# Shaping a minibinder against 8-oxo-dGTP diphosphatase

The target, an 8-oxo-dGTP diphosphatase from the Terrabacteria group: MKQKEIKNVVAGLLFYNGKLFAASRSEKDERYGKFEFPGGKIELNESPALALKREIKEELAMDISVKDLFMHVSHEYPLFKLEMDVFICTVDKPSFKLLVHKDGNFFCKDEILKLPFLGADLKVLAAIKKRLDF

The starting design, a 68-residue minibinder: QETADQIVERPQERLHALKLRRRREIRSSGSGSSAEEAIAALDRLYREISAPLNSLYFSAVEARERQQ

A model of the two together, with the target as the first chain:
């Protein structure tokens, strides 16, 4: 019986001027068209906050301030288990580049609740609906 | 938790897989502005269907939490 791999990742709820950032994967990704909260794997000897700053800079060319932990999500996919720390973050400058994503923007709450999220990100979206006003 | 995830998440994943298959079919059968218009329409439809599926998921999660 194979043990499932565990992936420890971070994701950011990036707020600017009352709007929340979300982006979709590129056409070269099997997850094309799904929206996600940006982030990535935590590297060895790397704090979650540093991992998130690094990933956001690499993916979006954006500088962020990492604030509070919003939630931790455990989600089981067919081939691995995801363990994801989700942080509230703020952005001073909203300009960004989509270095790995196809679409991306800052959305108001009503807009983001309608976007096609799946898996762990859908769990995060439900928590956003319940716990955050913006 | 298990029931809400199974009922809502499975149709959403099937919808996404169908969208990807149709996109590949459109690209393999044509090119240019006609193909791009068809893909844009497909993406728009996918987003329109996602909203009510998200709402169903939110309701299922809320109902489960009230039963504690």
């Amino acid at each position: 019986m194979k043990q499932k791999e565990i992936k420890n990742v971070v994701a950011g709820l990036l707020f600017y001027n009352g709007k929340l950032f979300a982006a979709s994967r590129s056409e070269k990704d099997e997850r094309y068209g799904k929206f996600e909260f940006p982030g990535g794997k935590i590297e060895l000897n790397e704090s979650p906050a540093l991992a998130l700053k690094r990933e956001i800079k690499e993916e979006l060319a954006m500088d962020i301030s990492v604030k509070d932990l919003f939630m931790h999500v455990s989600h089981e996919y067919p081939l691995f288990k995801l363990e994801m720390d989700v942080f509230i973050c703020t952005v001073d400058k909203p300009s960004f580049k989509l270095l790995v994503h196809k679409d991306g923007n800052f959305f108001c709450k009503d807009e983001i609740l309608k976007l096609p999220f799946l898996g762990a990100d859908l769990k995060v979206l439900a928590a956003i609906k319940k716990r955050l006003d913006f | 938790q298990e029931t809400a995830d199974q009922i809502v998440e499975r149709p959403q994943e099937r919808l996404h897989a169908l969208k990807l298959r149709r996109r590949r079919e459109i690209r393999s059968s044509g090119s240019g502005s006609s193909a791009e218009e068809a893909i844009a329409a497909l993406d728009r439809l996918y987003r329109e269907i996602s909203a009510p599926l998200n709402s169903l998921y939110f309701s299922a999660v809320e109902a489960r939490e009230r039963q504690q």

The site combines two target loops, E27 to F35 and L115 to G119, with nearby helical residues from L113 to K130. The binder's first helix mainly meets the loop around target Y32. Its second crosses target P116 and reaches a nonpolar patch made of L113, L122, L125 and A126.

All structures and binding effects here are computed, not measured. Each trial mutates the template, meaning the best design so far, and is compared with it.

## The P116 loop and the neighbouring helices

Trial 1 makes K19E+S50W+N54W. Binder K19 grazes target Y32 and G33, S50 rests on target P116, and N54 hydrogen-bonds to the target backbone at L113 and L115. Does this improve, impair or maintain binding?

Result: It is predicted to impair binding severely, and no reliable pose emerges. Two tryptophans may be too bulky where the helix runs close to the target backbone, though no mutation is tested separately.

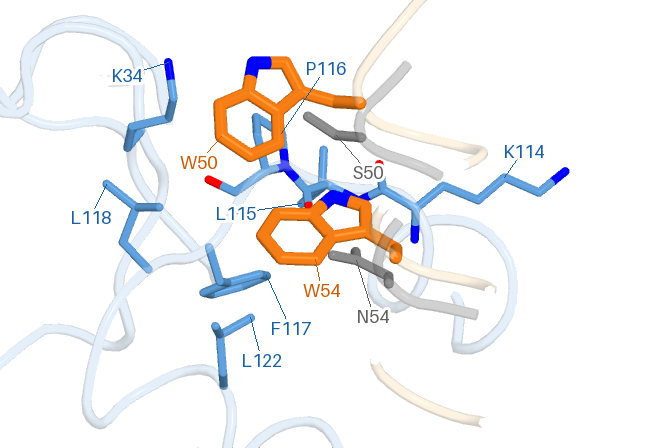
N54W and S50W near target K114, L115 and P116, with old side chains gray, new ones orange and target residues blue. Only one of the repeated predictions is pictured each time, with dashes for its possible hydrogen bonds; the text goes by what most predictions agree on, which may be fewer bonds.

Trial 2 makes L20W+D43M+F58W. Binder L20 lies against target Y32, D43 hydrogen-bonds to that tyrosine, and F58 sits among target L113, L125, A126 and K129. Does this damage binding?

Result: It does; predicted binding suffers greatly. The binder cannot be placed with confidence. Crowding and the removal of a polar partner for target Y32 are both plausible causes.

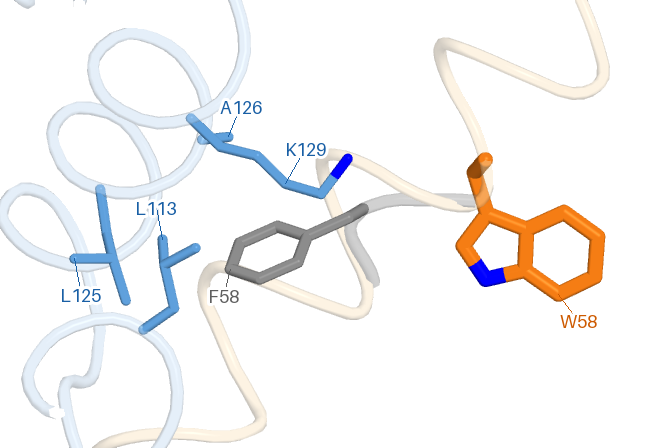
F58W, overlaid on the template's pose, beside target L113, L125, A126 and K129.

Trial 3 makes E9R, replacing a glutamate that hydrogen-bonds to the backbone of target G119. Where does this variant stand relative to the template?

Result: Behind it in predicted binding. Binder R9 hydrogen-bonds to target H75 and touches L122. Other contacts shift too, with binder H16 moving its backbone hydrogen bond from target Y32 to E30. The longer, oppositely charged side chain may nudge the helix into a poorer fit.

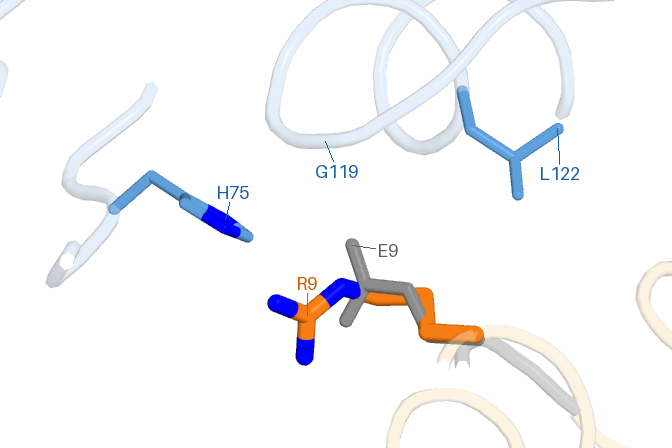
E9R with target H75, G119 and L122.

Trial 4 makes F58T, at the ring that contacts target L113, L125, A126 and K129. What consequence does this have for binding?

Result: Predicted binding becomes much weaker, with no dependable pose. A small, polar threonine probably cannot cover the nonpolar patch as phenylalanine does.

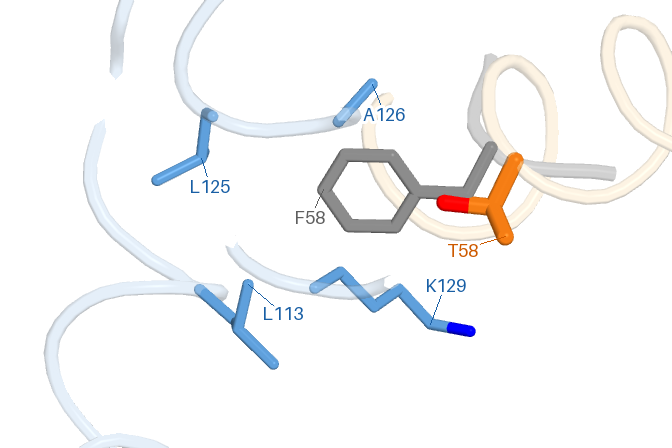
F58T, overlaid on the template's pose, beside target L113, L125, A126 and K129.

Trial 5 makes E9Q+R47S+Y57Q. Binder E9 bonds to the backbone of target G119, R47 leans on target F35 and P116, and Y57 covers target L122 and A126. Would you expect binding to improve, decline or hold?

Result: It is computed to decline sharply, leaving the binder's placement uncertain. Smaller polar residues at 47 and 57 may give up useful packing, but the three effects cannot be separated.

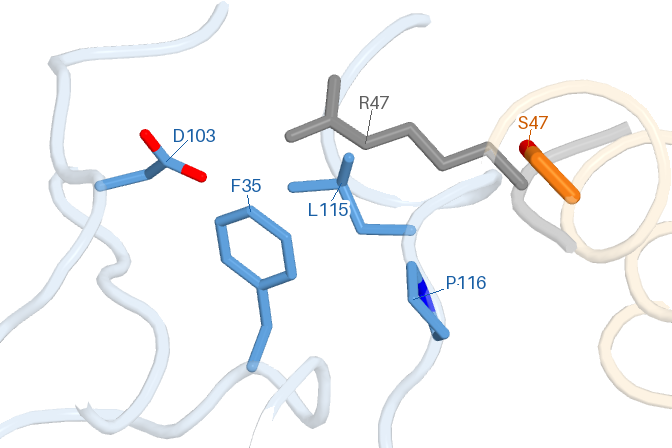
R47S, overlaid on the template's pose, near target F35, D103, L115 and P116.

## Between L118 and the Y32 loop

Trial 6 makes Q12K in the first helix, where the glutamine only brushes target F117, L118 and L122. Does it harm binding?

Result: It doesn't; predicted binding improves greatly, and Q12K joins the template. Binder K12 hydrogen-bonds to the backbone of target F117 and lies along L118 and L122. Lysine probably suits this spot because its hydrocarbon stem meets the leucines while its amine reaches a backbone carbonyl.

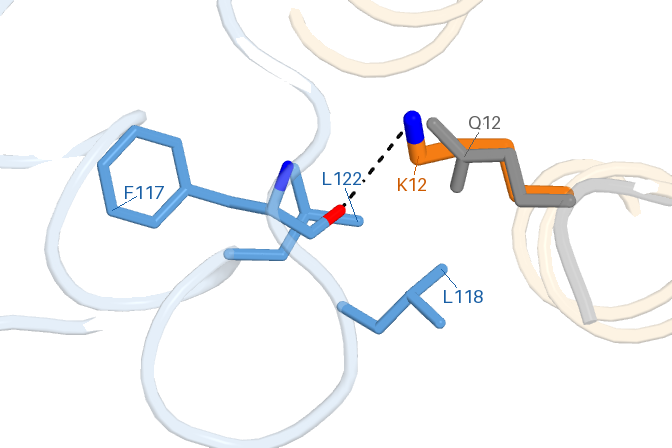
Q12K with target F117, L118 and L122.

Trial 7 makes K19E+R47A+E65D. Binder K19 skims target Y32 and G33, R47 rests on target P116, and E65 forms a salt bridge with target K130. How does this variant compare with the template?

Result: It trails in predicted binding. Binder E19 pairs with target K34 and D65 keeps the bridge to target K130, but A47 makes no lasting contact. Binder K12 and H16 also lose their backbone hydrogen bonds to target F117 and Y32, losses that may outweigh the new contacts.

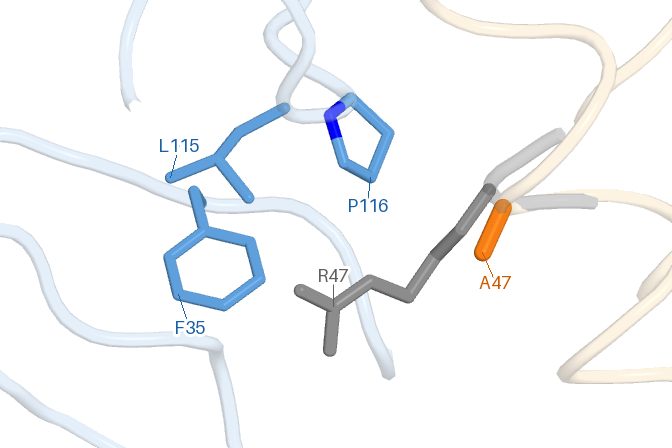
R47A with target F35, L115 and P116.

Trial 8 makes H16Y. The histidine touches target R31, K34 and L118 and hydrogen-bonds to the Y32 backbone. What happens to binding?

Result: Predicted binding is essentially unchanged, and the template keeps H16. Binder Y16 hydrogen-bonds to the target backbone at E30, R31 and Y32 and contacts G33, K34 and L118. Either polar ring seems able to serve here, and the extra bonds bring no evident gain.

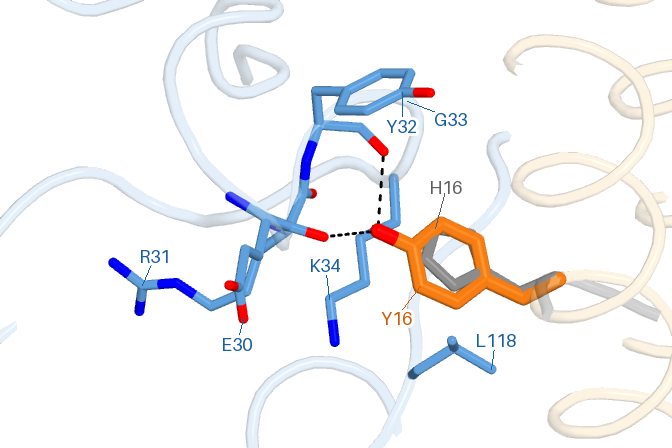
H16Y with target E30 through K34 and L118.

Trial 9 makes E13Q+H16F+Y46N. Binder E13 scarcely reaches target L118, H16 sits between that leucine and the Y32 loop, and Y46 lies on target P116. Is binding improved, impaired or maintained?

Result: It is predicted to be badly impaired. Binder Q13 and F16 both contact target L118, but phenylalanine cannot make the histidine's hydrogen bond, and N46 hardly reaches target P116. Binder R23 and R27 also lose their salt bridges to target E27, suggesting a looser hold on both loops.

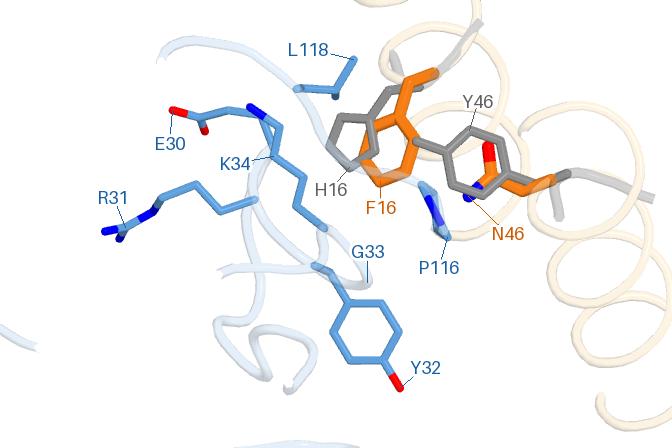
H16F and Y46N with target Y32, G33, K34, P116 and L118.

Trial 10 makes K12F. The lysine bonds to the backbone of target F117 and lies along L118 and L122. Does the mutation damage binding?

Result: It does; modelled binding suffers heavily. Binder F12 touches only target L122, and H16 loses its bond to target Y32, although binder D5 gains a salt bridge to target K123. A rigid nonpolar ring apparently cannot replace a flexible chain with a polar tip.

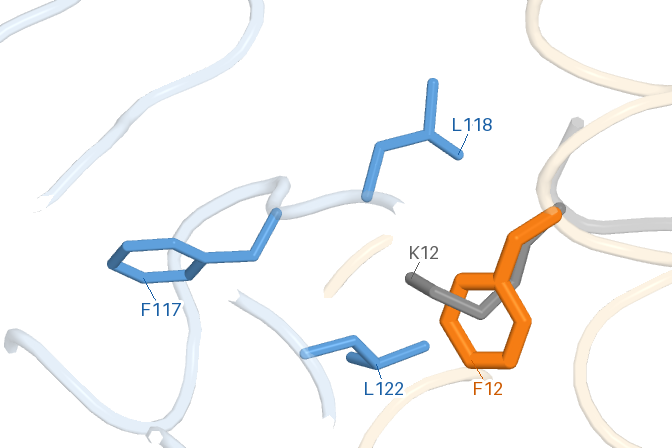
K12F with target F117, L118 and L122.

Trial 11 makes A4P+K19M+S28A. Binder A4 and S28 have no lasting target contact, while K19 grazes target Y32 and G33. Where does this variant stand against the template?

Result: Ahead in predicted binding, so all three mutations are carried forward. Binder M19 and D43 now pack against target Y32, and binder R47 gains a salt bridge to target D103. Methionine is a plausible partner for an aromatic ring, but the other two mutations may contribute indirectly.

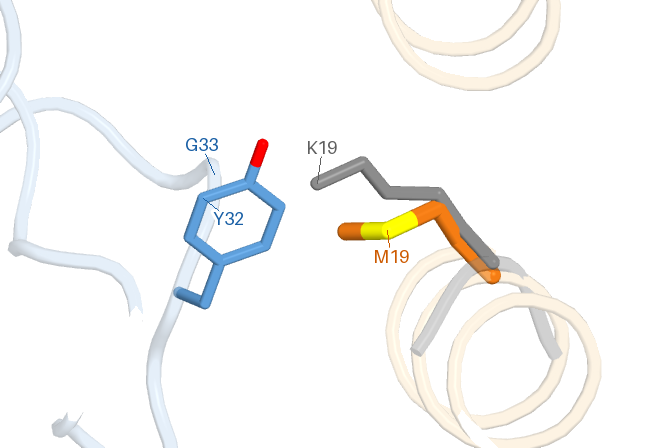
K19M with target Y32 and G33.

## Along the binder's second helix

Trial 12 makes Y46W+A51S+F58R. Binder Y46 meets target P116, A51 meets target K114, and F58 covers the patch around target L125. What consequence does this have for binding?

Result: Computed binding becomes far weaker, with no trustworthy pose. Arginine would put a positive charge on a nonpolar surface beside target K129, a likely problem, although the other mutations may also cost something.

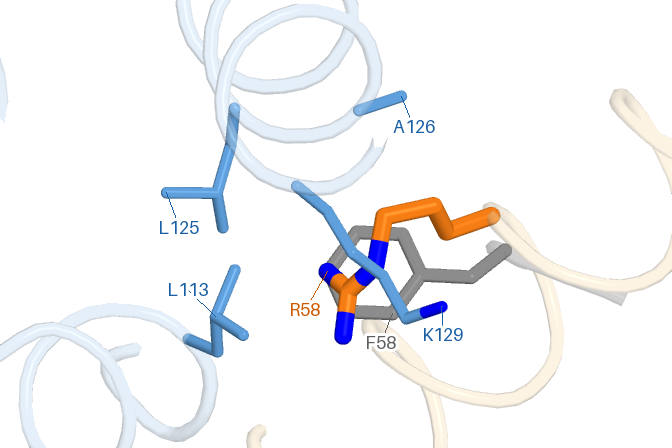
F58R, overlaid on the template's pose, beside target L113, L125, A126 and K129.

Trial 13 makes Y46F+E62K+E65R. Binder Y46 rests on target P116, E62 lightly touches target K129, and E65 pairs with target K130. Does this improve, impair or maintain binding?

Result: It is expected to impair binding severely, and the pose is unresolved. The charge reversals may repel the two target lysines. An effect of removing the tyrosine hydroxyl cannot be excluded.

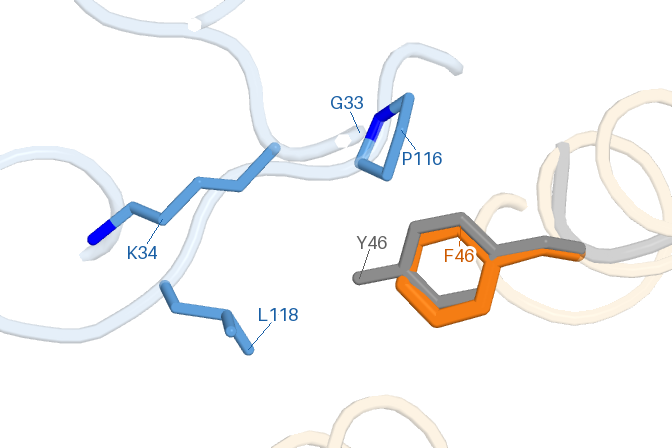
Y46F, overlaid on the template's pose, near target G33, K34, P116 and L118.

Trial 14 spans both helices with K12L+R23W+F58Y. In this template, binder K12 lies on target L118 and L122, R23 pairs with target E27 and touches Y32, and F58 covers the target's L125 patch. Does this hurt binding?

Result: It does; predicted binding falls steeply, and no convincing pose remains. The mutations remove two positive charges and bring a hydroxyl to a nonpolar patch, any of which could be responsible.

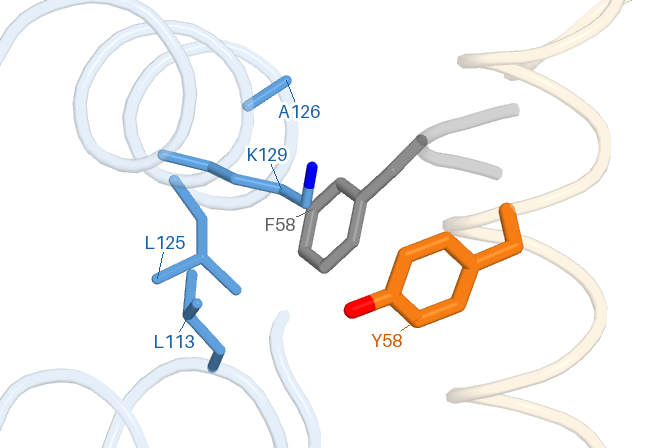
F58Y, overlaid on the template's pose, beside target L113, L125, A126 and K129.

## The E27 edge and positions behind the interface

Trial 15 makes L20K, replacing a leucine that rests against target Y32. How does this variant compare with the template?

Result: About level in predicted binding, so L20 stays. Binder K20 still contacts target Y32 and adds a hydrogen bond to the E30 backbone. However, target Y32 loses its packing with binder M19 and its hydrogen bond with binder D43, so gains and losses may cancel.

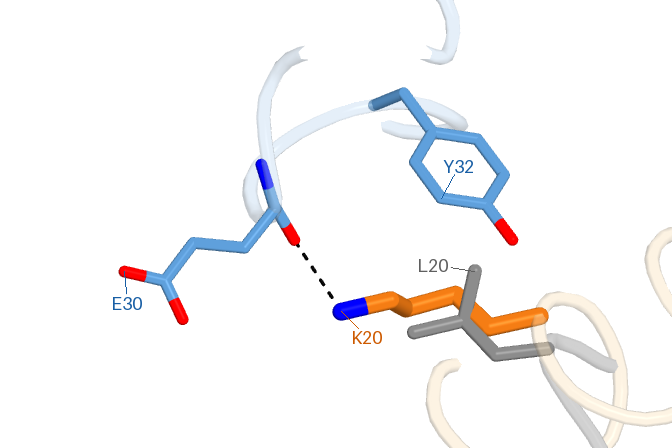
L20K with target E30 and Y32.

Trial 16 makes P11L+L42V+P52V, at binder positions with no persistent target contact. What effect does this have on binding?

Result: Predicted binding becomes stronger, and all three mutations enter the template. The new residues also stay off the target, yet binder R23 gains a hydrogen bond to target Y32, and binder Y46 gains one to the target G33 backbone. The bridge from binder R47 to target D103 disappears. Proline disrupts helical hydrogen bonding, so replacing one in each helix may steady the scaffold, though L42V could also matter.

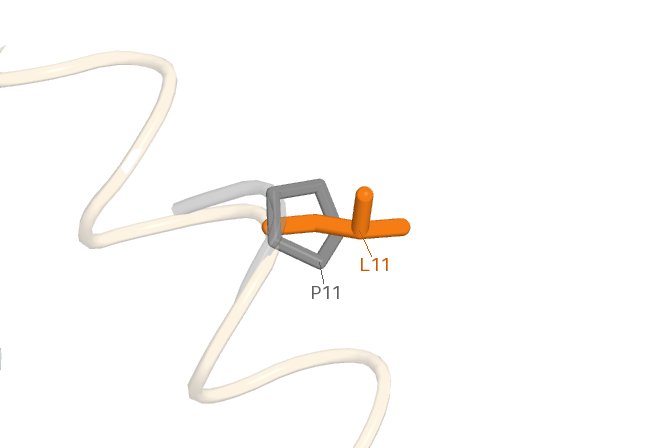
P11L, with no target residue close enough to be drawn.

Trial 17 makes R23A. The arginine lies against target E27 and Y32, forming a salt bridge with the first and a hydrogen bond with the second. Would you expect binding to improve, decline or hold?

Result: It is predicted to decline greatly. Binder A23 touches target P78 instead, suggesting a shifted pose, and binder D43 and Y46 lose their hydrogen bonds to target Y32 and G33. The long, charged arginine probably holds this end of the binder against the loop.

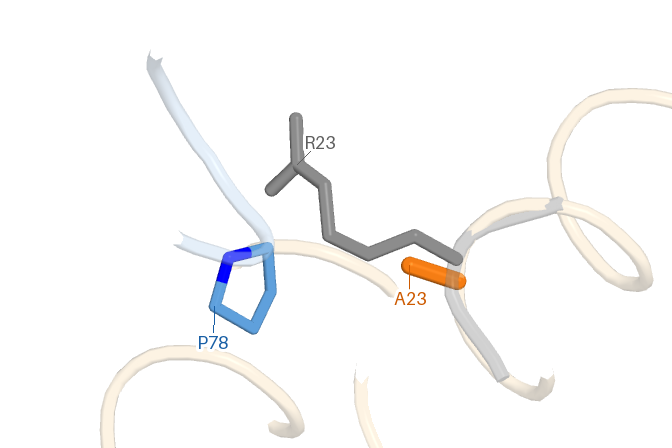
R23A with target P78, the template binder overlaid on the variant's pose.

## The whole interface

The best design overall comes from trial 16 and carries A4P+P11L+Q12K+K19M+S28A+L42V+P52V. It is predicted to bind far better than the starting design, and its interface is modelled with confidence.

Its sequence: QETPDQIVERLKERLHALMLRRRREIRASGSGSSAEEAIAAVDRLYREISAVLNSLYFSAVEARERQQ

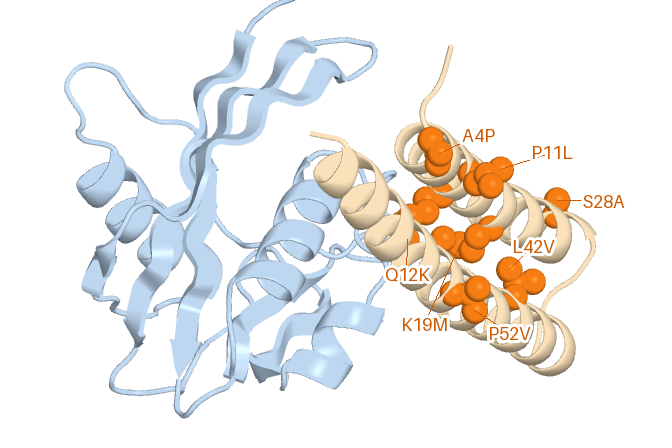
The final complex, with the target pale blue, the binder pale orange and side chains that differ from the start as orange spheres.

On the binder's first helix, the predictions favor side chains that both pack and make polar bonds. The clearest cases are lysine at 12, facing target F117, L118 and L122, and arginine at 23, facing target E27 and Y32. Position 16 accepts histidine or tyrosine against the loop backbone. Binder M19 and L20, with D43 from the second helix, surround target Y32, and lysine serves about equally at 20.

On the second helix, they favor phenylalanine at 58 for the nonpolar patch. Evidence from combined mutations, which is less decisive, supports keeping binder Y46, R47 and a small S50 around target P116, binder N54 against the target backbone, and binder Y57 over target L122 and A126. It also supports acidic residues at 62 and 65 opposite target K129 and K130, and helices without proline at 11 and 52.

The predictions argue against phenylalanine at 12, alanine at 23, threonine at 58 and arginine at 9. More tentatively, they discourage bulky residues at 50 and 54 and positive charges facing target K129 and K130.